Side-chain changes in a nanobody against 5-formyltetrahydrofolate cyclo-ligase

The target was 5-formyltetrahydrofolate cyclo-ligase from Caldimicrobium sp.: MSVHQEEKTKLRSLFLAKREALSEVLVKDLSCKISQEAFKFILLQGFTKLAFYMAKGKEVSLSKAIGKSFIEGKGVYLPKTWLKERRLTFHRVYSFSDFVPGPFGLLEPNPKNEEADLGSLEVIFIPGLAFDVKGYRLGYGGGFYDRVLRETSALKVGVCYSFQLVECLPVEPHDVPVDLILTEDGTIQCQKP

The starting binder was a nanobody of 126 residues: QVQLVESGGGLVQAGGSLRLSCAASGRTFSRVAMGWFRQAQGKEREFVATIDSGEGKTYYTNSVKGRFTISRDDATNTVYLQMNSLKPEDTAIYYCAALVWLPESGYSDEDNVLYWGQGTQVTVSS

Folding the sequences together gives this model.
């Protein structure tokens, strides 16, 4: 295990513990605020092909932004997990009834649904345990979003609670930063090197 | 603009019936769950009934089960609540709602509402 991997493992445990300490009420309240800001941003930018995620546990929930995006007739895409390959594909979802159970206790799109071309997505909302001010992300360690970040042309929006935004994270040569960070305090333009 | 507009409320004697309508304008709501909540004077707003998108599964609070029927007509963006065998306890302002409905979110949770209607009064006299 490299020095960066060992440091990242310790940080993951720390931020998981901090997030698990949130009350269910606070998770709902903050997710509502963040979801409202996400939807306002989508409308302001005029985006029509949107990739979201389905929240696991006490992650920020974007369910309200997804629901409002359905009502607006937006193209909503959600991840399907490929465990062996440690990667994601994104599939069109038309309503909340299009979900099926997937791994990790997540709801996933019907596998027969149209797969997105990652180059066609306009915005992708990306979960993480932490983000730094340059947009680098601390994920869960499975590598599922790493390929997506390298391959998409979409605007990359990291989504987290404000306590998950830090000054600096360990960075590896292949890490791709997000463009913006969205918290309950609004959007933050990431600093460029 | 997204609007939900209820109609069909009014005064009715116990044992009577009413049909509430909720017209959605400016958008299509076929892609989300729709529901009815109610608030009696001096009480918290409570879940009444929800109808899912897609297959149209329905759920009801226990006190109205067997007496109330929720339905939807996605072609007209309209949701209905048929209320039969009305009781004085059914007296309330009835609100139409569009909501997120996921297995973990629960169909009775106001925190999942995306849009509310303005409400329509139902009064059941004894």
């Amino acid at each position: 295990m490299s020095v960066h991997q060992e440091e990242k493992t310790k940080l993951r445990s720390l931020f998981l513990a901090k997030r698990e300490a949130l009350s269910e009420v606070l998770v709902k309240d903050l997710s509502c605020k963040i979801s409202q800001e996400a939807f306002k941003f989508i409308l302001l930018q005029g985006f029509t092909k949107l990739a979201f995620y389905m929240a696991k546990g006490k992650e920020v929930s974007l369910s309200k932004a997804i629901g409002k995006s359905f009502i607006e007739g937006k193209g909503v895409y959600l991840p399907k997990t490929w465990l062996k390959e440690r990667r994601l594909t994104f599939h069109r979802v038309y309503s909340f009834s299009d979900f099926v159970p997937g791994p990790f206790g997540l709801l996933e799109p019907n596998p027969k649904n149209e797969e997105a071309d990652l180059g066609s997505l306009e915005v992708i909302f990306i979960p993480g345990l932490a983000f730094d001010v340059k947009g680098y992300r601390l994920g869960y360690g499975g590598g599922f979003y790493d390929r997506v970040l390298r391959e998409t042309s979409a605007l990359k929006v990291g989504v987290c609670y404000s306590f998950q935004l830090v000054e600096c994270l360990p960075v590896e040569p292949h890490d791709v930063p997000v463009d913006l960070i969205l918290t309950e305090d609004g959007t933050i333009q990431c600093q460029k090197p | 603009q997204v609007q939900l507009v209820e109609s069909g409320g009014g005064l009715v004697q116990a044992g009577g019936s009413l049909r509430l309508s909720c017209a959605a304008s400016g958008r299509t709501f076929s892609r989300v769950a729709m529901g009815w909540f109610r608030q009696a004077q001096g009480k918290e707003r409570e879940f009444v009934a929800t109808i899912d998108s897609g297959e149209g599964k329905t759920y009801y609070t226990n006190s109205v089960k067997g007496r109330f029927t929720i339905s939807r007509d996605d072609a007209t963006n309209t949701v209905y609540l048929q209320m039969n065998s009305l009781k004085p306890e059914d007296t309330a302002i009835y609100y139409c709602a569009a909501l997120v409905w996921l297995p973990e979110s629960g169909y009775s949770d106001e925190d999942n509402v995306l849009y509310w209607g303005q409400g329509t009064q139902v009064t059941v006299s004894s």

The site combined helical target residues, including Lys28, Cys32, Lys64, Lys68, Phe70, Ile71 and Glu72, with a largely hydrophobic group made up of Met54, Tyr94, Phe96, Phe99 and Leu107. The nanobody met this surface with its CDR1 and CDR3 loops. Numbering runs sequentially along each chain and follows no antibody scheme.

All structures and binding effects described here were predicted by computation, and none was measured. Each variant was built from the incumbent, the best design up to that point, and compared with it.

The first variant combined Thr28Val, Ser53Tyr and Leu102Phe. Binder Thr28 in CDR1 had grazed target Ile71, Ser53 in CDR2 had grazed target Ser95 and Ser97, and Leu102 in CDR3 had nestled among target Met54, Phe96, Phe99 and Leu107. Predicted affinity decreased, and the starting design stayed. Val28 remained peripheral and Tyr53 settled against both serines, while Phe102 lay against target Ser63 and Phe96, away from most of the hydrophobic group. That shift may have been costly, but the mutations could not be judged separately.

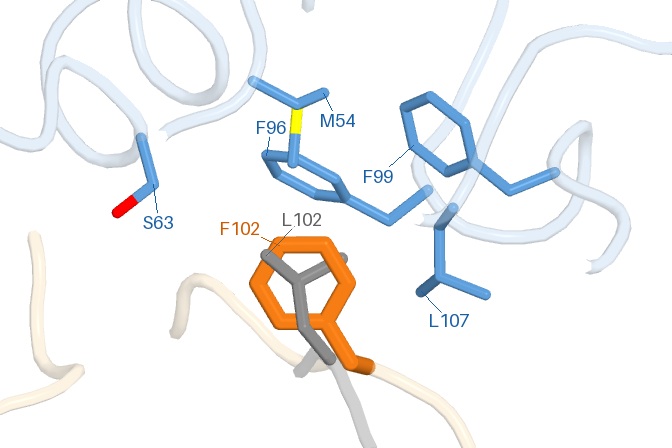
Leu102Phe is shown near target Met54, Phe96, Phe99 and Leu107, with the old side chain gray, the new one orange and target residues blue. In every panel, a dashed line is a polar contact in that particular model; the text goes by what most predictions agree on, which may be fewer bonds.

Arg27Tyr replaced a CDR1 arginine that rested on target Ile71 and Glu72 and formed a salt bridge with the latter. The result was a predicted loss. Tyrosine touched the same residues and hydrogen-bonded to Glu72, which suggested that a neutral partner suited this carboxylate less well than a positive one.

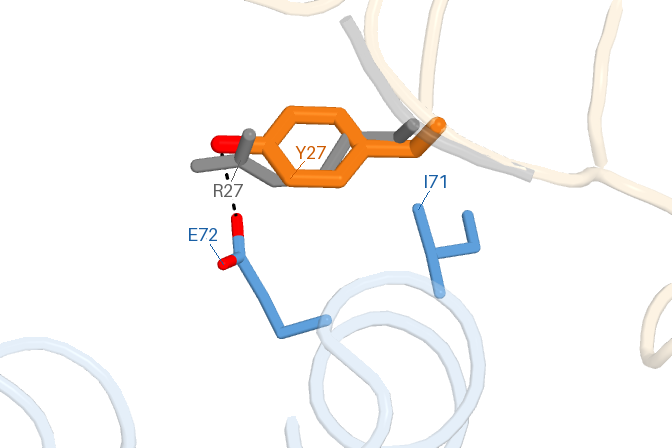
Arg27Tyr is shown beside target Ile71 and Glu72.

Thr28Asn changed the binder threonine that only brushed target Ile71. Predicted affinity increased, and this variant became the incumbent. Asparagine sat against Ile71 and made a hydrogen bond to its backbone. Those contacts were not necessarily the cause, since removing threonine, which branches close to the backbone, might itself have eased the loop.

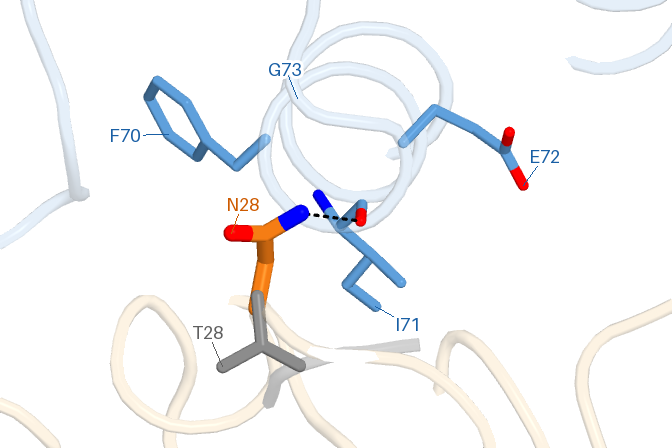
Thr28Asn is shown with target Phe70, Ile71, Glu72 and Gly73.

In CDR3, Asp111Tyr altered a residue that leaned on target Lys28, formed a salt bridge with it, and hydrogen-bonded through its own backbone to target Lys64. By the model, this variant was more likely to bind, so Tyr111 was carried forward with Asn28. The ring kept the Lys28 contact and reached target Cys32, and the backbone bond survived. Lysine has a long hydrocarbon stem, and covering such nonpolar surface plausibly outweighed the lost charge pair.

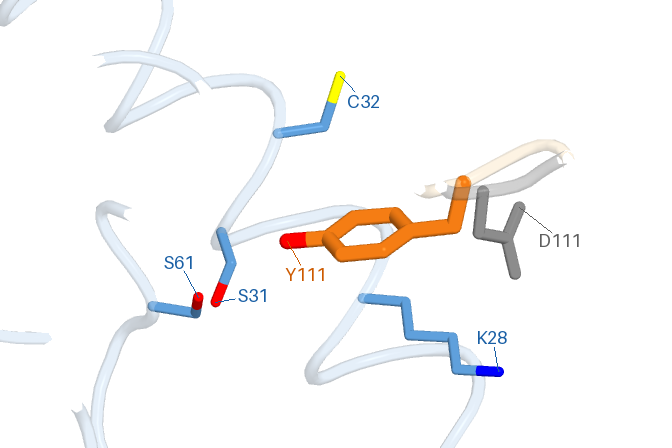
Asp111Tyr is shown with target Lys28, Ser31, Cys32 and Ser61.

Asn28Ser shortened the binder residue that now touched target Ile71 and bonded to its backbone. Predicted affinity was essentially unchanged, and Asn28 stayed. Serine lost the bond and most of the contact, while binder Arg27 regained its hold on target Ile71 and Glu72, salt bridge included. The hydrogen bond therefore looked dispensable, perhaps because the neighboring arginine compensated.

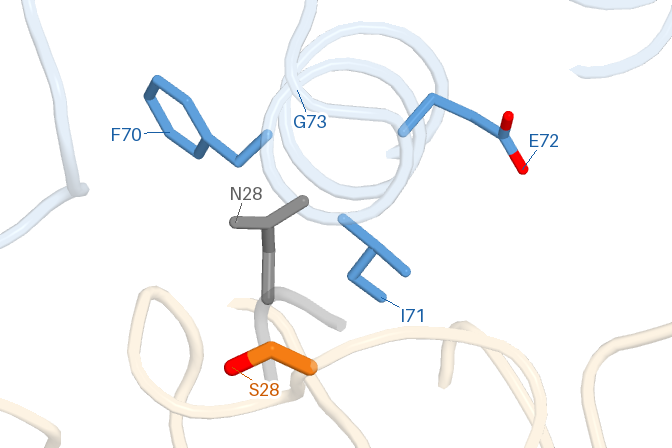
Asn28Ser is shown alongside target residues Phe70 to Gly73.

Leu114Gln changed a CDR3 leucine lying across target Lys64, Gly67 and Lys68. A large predicted loss followed. The model could not place this binder reliably, so there were no new contacts to read. A glycine in a helix leaves a shallow hollow, and leucine probably filled this one, between the lysine stems, better than a polar amide could.

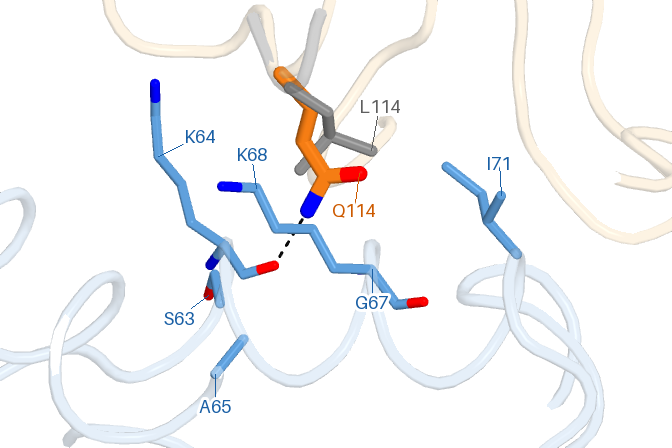
Leu114Gln is shown with target Lys64, Gly67, Lys68 and Ile71.

Next door, Val113Met altered a binder residue whose link to the target was a backbone hydrogen bond to Lys64. Predicted affinity was lower. That bond persisted, binder Val100 picked up target Lys64, and binder Tyr111 slipped off target Cys32. The loop may have shifted, although the contacts at position 113 did not explain the loss.

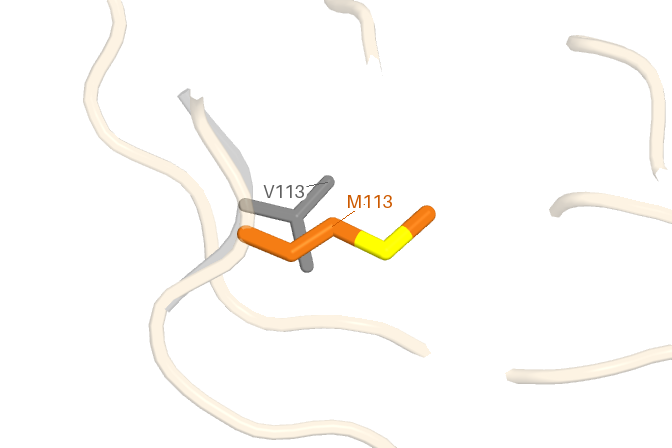
Val113Met is shown with no target residue near enough to draw.

Another variant combined Asn28Thr, Val100Phe and Tyr111Asp. Binder Asn28 had bonded to target Ile71, Val100 in CDR3 had touched target Ser63 and Phe96, and Tyr111 had covered target Lys28 and Cys32. Predicted affinity decreased sharply. The Ile71 bond and Cys32 contact disappeared, and binder Pro103 left target Leu107, although the salt bridges of binder Arg27 and Asp111 returned. Phe100 kept valine's partners. Undoing two favorable mutations probably accounted for much of the loss, leaving the phenylalanine's own effect unknown.

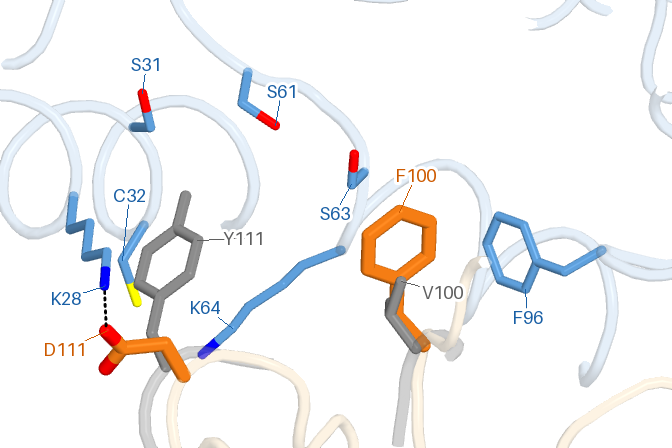
Tyr111Asp and Val100Phe are shown with target Lys28, Cys32, Ser63, Lys64 and Phe96.

Gly106Asp added a charge at a CDR3 position that had no lasting contact with the target. The model found binding about as likely as before, and Gly106 stayed. Aspartate found no partner either, which probably explained the tolerance despite some contact changes elsewhere.

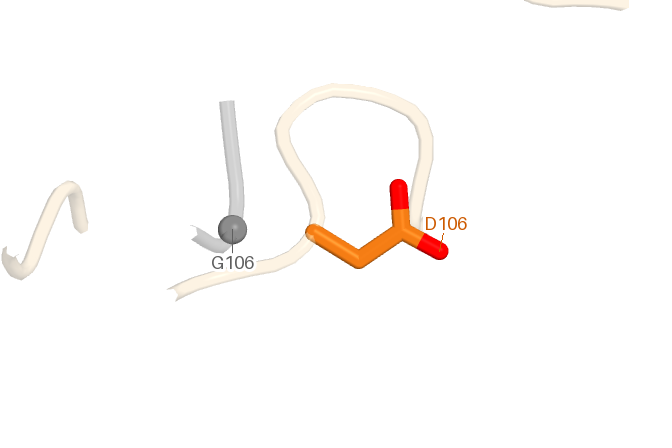
Gly106Asp is shown without target residues, none being within drawing range.

Val100Gly removed the binder side chain resting on target Ser63 and Phe96. There was no clear predicted gain or loss, so valine was retained. Glycine hardly reached either residue, and binder Leu102 and Pro103 lost touch with target Phe96 and Leu107, respectively. However, binder Trp101 moved onto Phe96 and binder Val32 onto target Phe70, which may have balanced the losses.

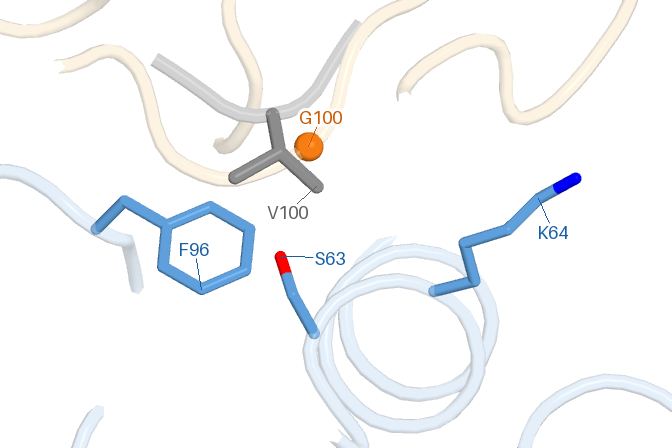
Val100Gly is shown with target Ser63, Lys64 and Phe96.

Arg31Glu, Val32Leu and Ser53Phe came together. In CDR1, Arg31 had lain against target Phe70 and Tyr94, and Val32 against target Ile71, while binder Ser53 had skimmed target Ser95 and Ser97. This variant was far less likely to bind, by the model, and yielded no dependable arrangement of the complex. Charge reversal or added bulk could have been responsible, and this variant could not distinguish them.

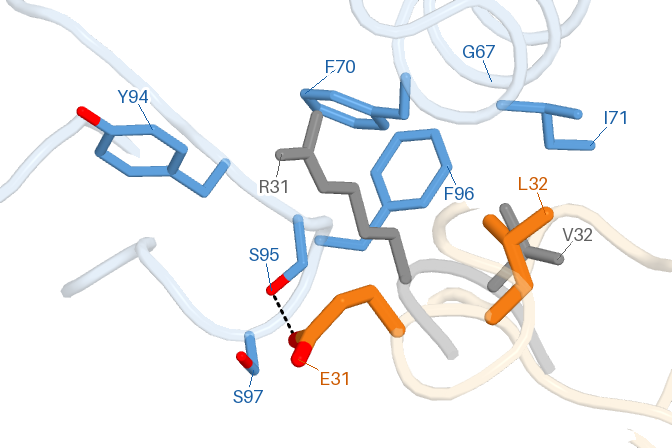
Arg31Glu and Val32Leu are shown with target Phe70, Ile71, Tyr94 and Phe96.

Tyr115Arg replaced the CDR3 ring that sat on target Lys68 and Ile71. Predicted affinity was much lower. Arginine made no persistent contact with the target. The likely reason was that a broad packing surface had been exchanged for a flexible positive side chain beside a lysine.

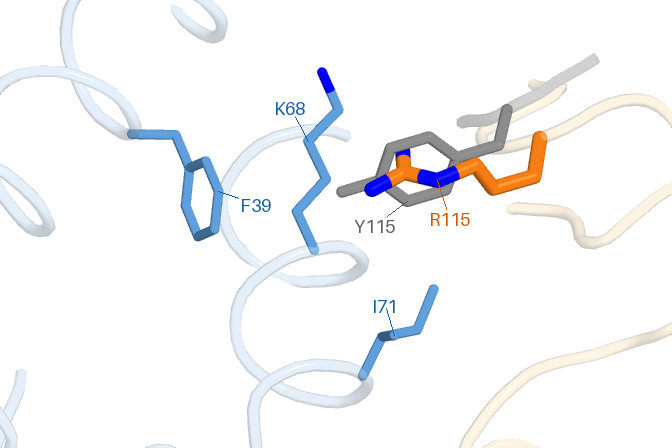
Tyr115Arg is shown with target Phe39, Lys68 and Ile71.

Asn28Leu put a nonpolar side chain in place of the binder amide bonded to the backbone of target Ile71. Predicted affinity held about level, and the incumbent stayed. Leucine touched Ile71 without the bond, and binder Tyr111 lost target Cys32. With asparagine, serine and leucine faring alike, the earlier gain seemed to owe more to removing threonine than to any particular replacement.

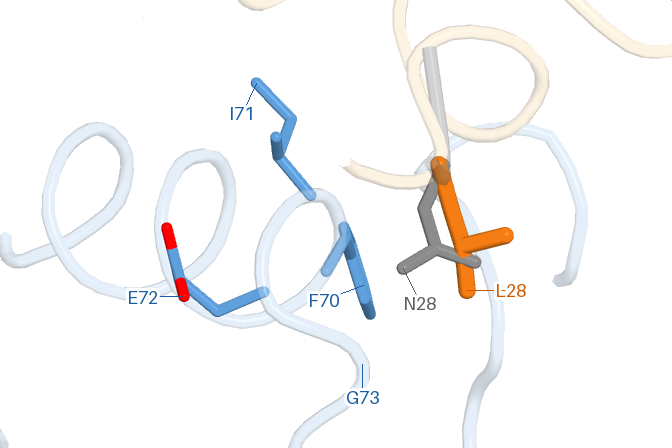
Asn28Leu is shown next to target Phe70, Ile71, Glu72 and Gly73.

Arg31Glu was then made alone, reversing the charge of the binder residue lying on target Phe70 and Tyr94. The predicted loss was large. Glutamate only grazed target Tyr94 and Ser95. Although some contacts formed elsewhere, binder Asn28 lost its hydrogen bond, and binder Leu102 and Pro103 left the hydrophobic group. Nearby target Arg92 might have made an acid look attractive, but arginine's long, flat-ended side chain apparently mattered more against the aromatic rings. This mutation could by itself have explained the loss seen when it accompanied Val32Leu and Ser53Phe.

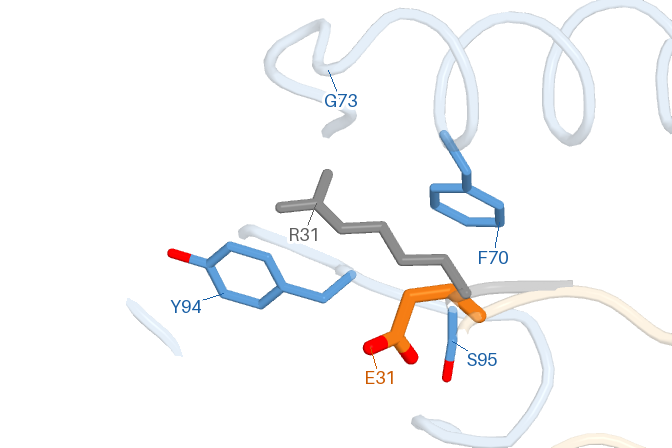
Arg31Glu is shown with target Phe70, Gly73, Tyr94 and Ser95.

Leu102Phe, Glu104Gly and Ser108Ala were combined in CDR3. In the incumbent, Leu102 touched only target Phe96, and the other two residues had no regular target partner. Predicted affinity was higher, and all three mutations were kept. Phe102 reached target Met54, Phe96, Phe99 and Leu107, while Gly104 and Ala108 stayed out of the interface. Binder Val32 gained target Phe70 and binder Val100 gained target Lys64, while binder Pro103 gave up Leu107. Phenylalanine had sat differently in the first variant, so its fit seemed to depend on the surrounding sequence. Glycine's flexibility may have helped seat the ring, but no single mutation could be credited.

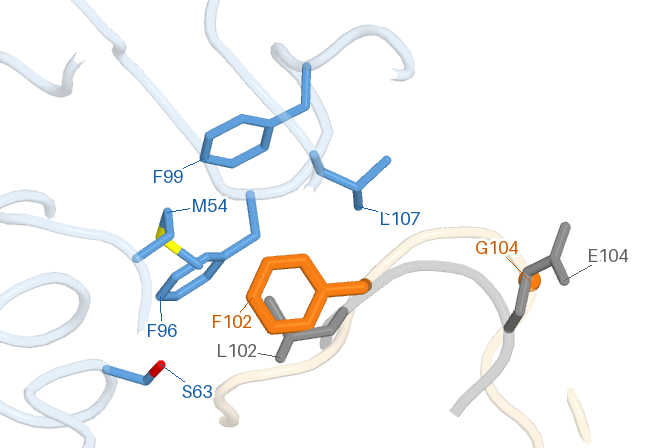
Leu102Phe and Glu104Gly are shown with target Met54, Ser63, Phe96, Phe99 and Leu107.

That variant was the best overall, carrying Thr28Asn, Leu102Phe, Glu104Gly, Ser108Ala and Asp111Tyr. Its predicted affinity was far higher than the starting design's, and its interface was modelled with confidence.

Its sequence was: QVQLVESGGGLVQAGGSLRLSCAASGRNFSRVAMGWFRQAQGKEREFVATIDSGEGKTYYTNSVKGRFTISRDDATNTVYLQMNSLKPEDTAIYYCAALVWFPGSGYADEYNVLYWGQGTQVTVSS

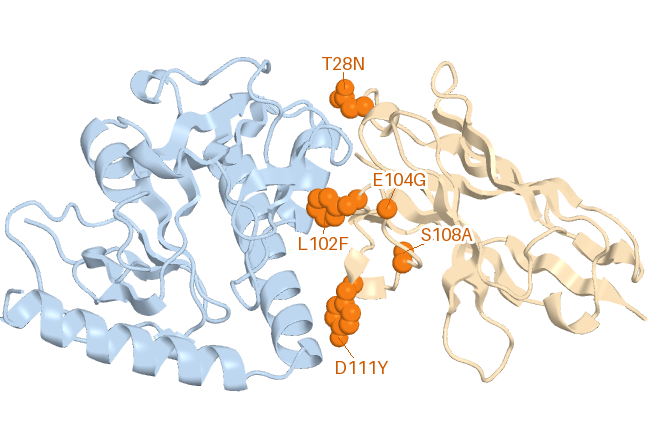
The final complex is shown with the target pale blue, the binder pale orange and the side chains that differ from the start as orange spheres.

Overall, the predictions favored a binder that covered this target's nonpolar surfaces, lysine stems included. That meant a hydrophobic Leu114 over target Gly67, an aromatic Tyr115 on target Lys68 and Ile71, an aromatic Tyr111 on target Lys28 and Cys32, and a long Arg31 against target Phe70 and Tyr94. Binder Phe102 suited the group around target Phe96 in the design that also had Gly104 and Ala108. Arginine was preferred to tyrosine at binder position 27, near target Glu72. Binder position 28 accepted asparagine, serine or leucine, position 100 tolerated glycine, and position 106 tolerated aspartate. The predictions argued against threonine at binder position 28, aspartate at 111 and methionine at 113, and most strongly against glutamate at 31, glutamine at 114 and arginine at 115.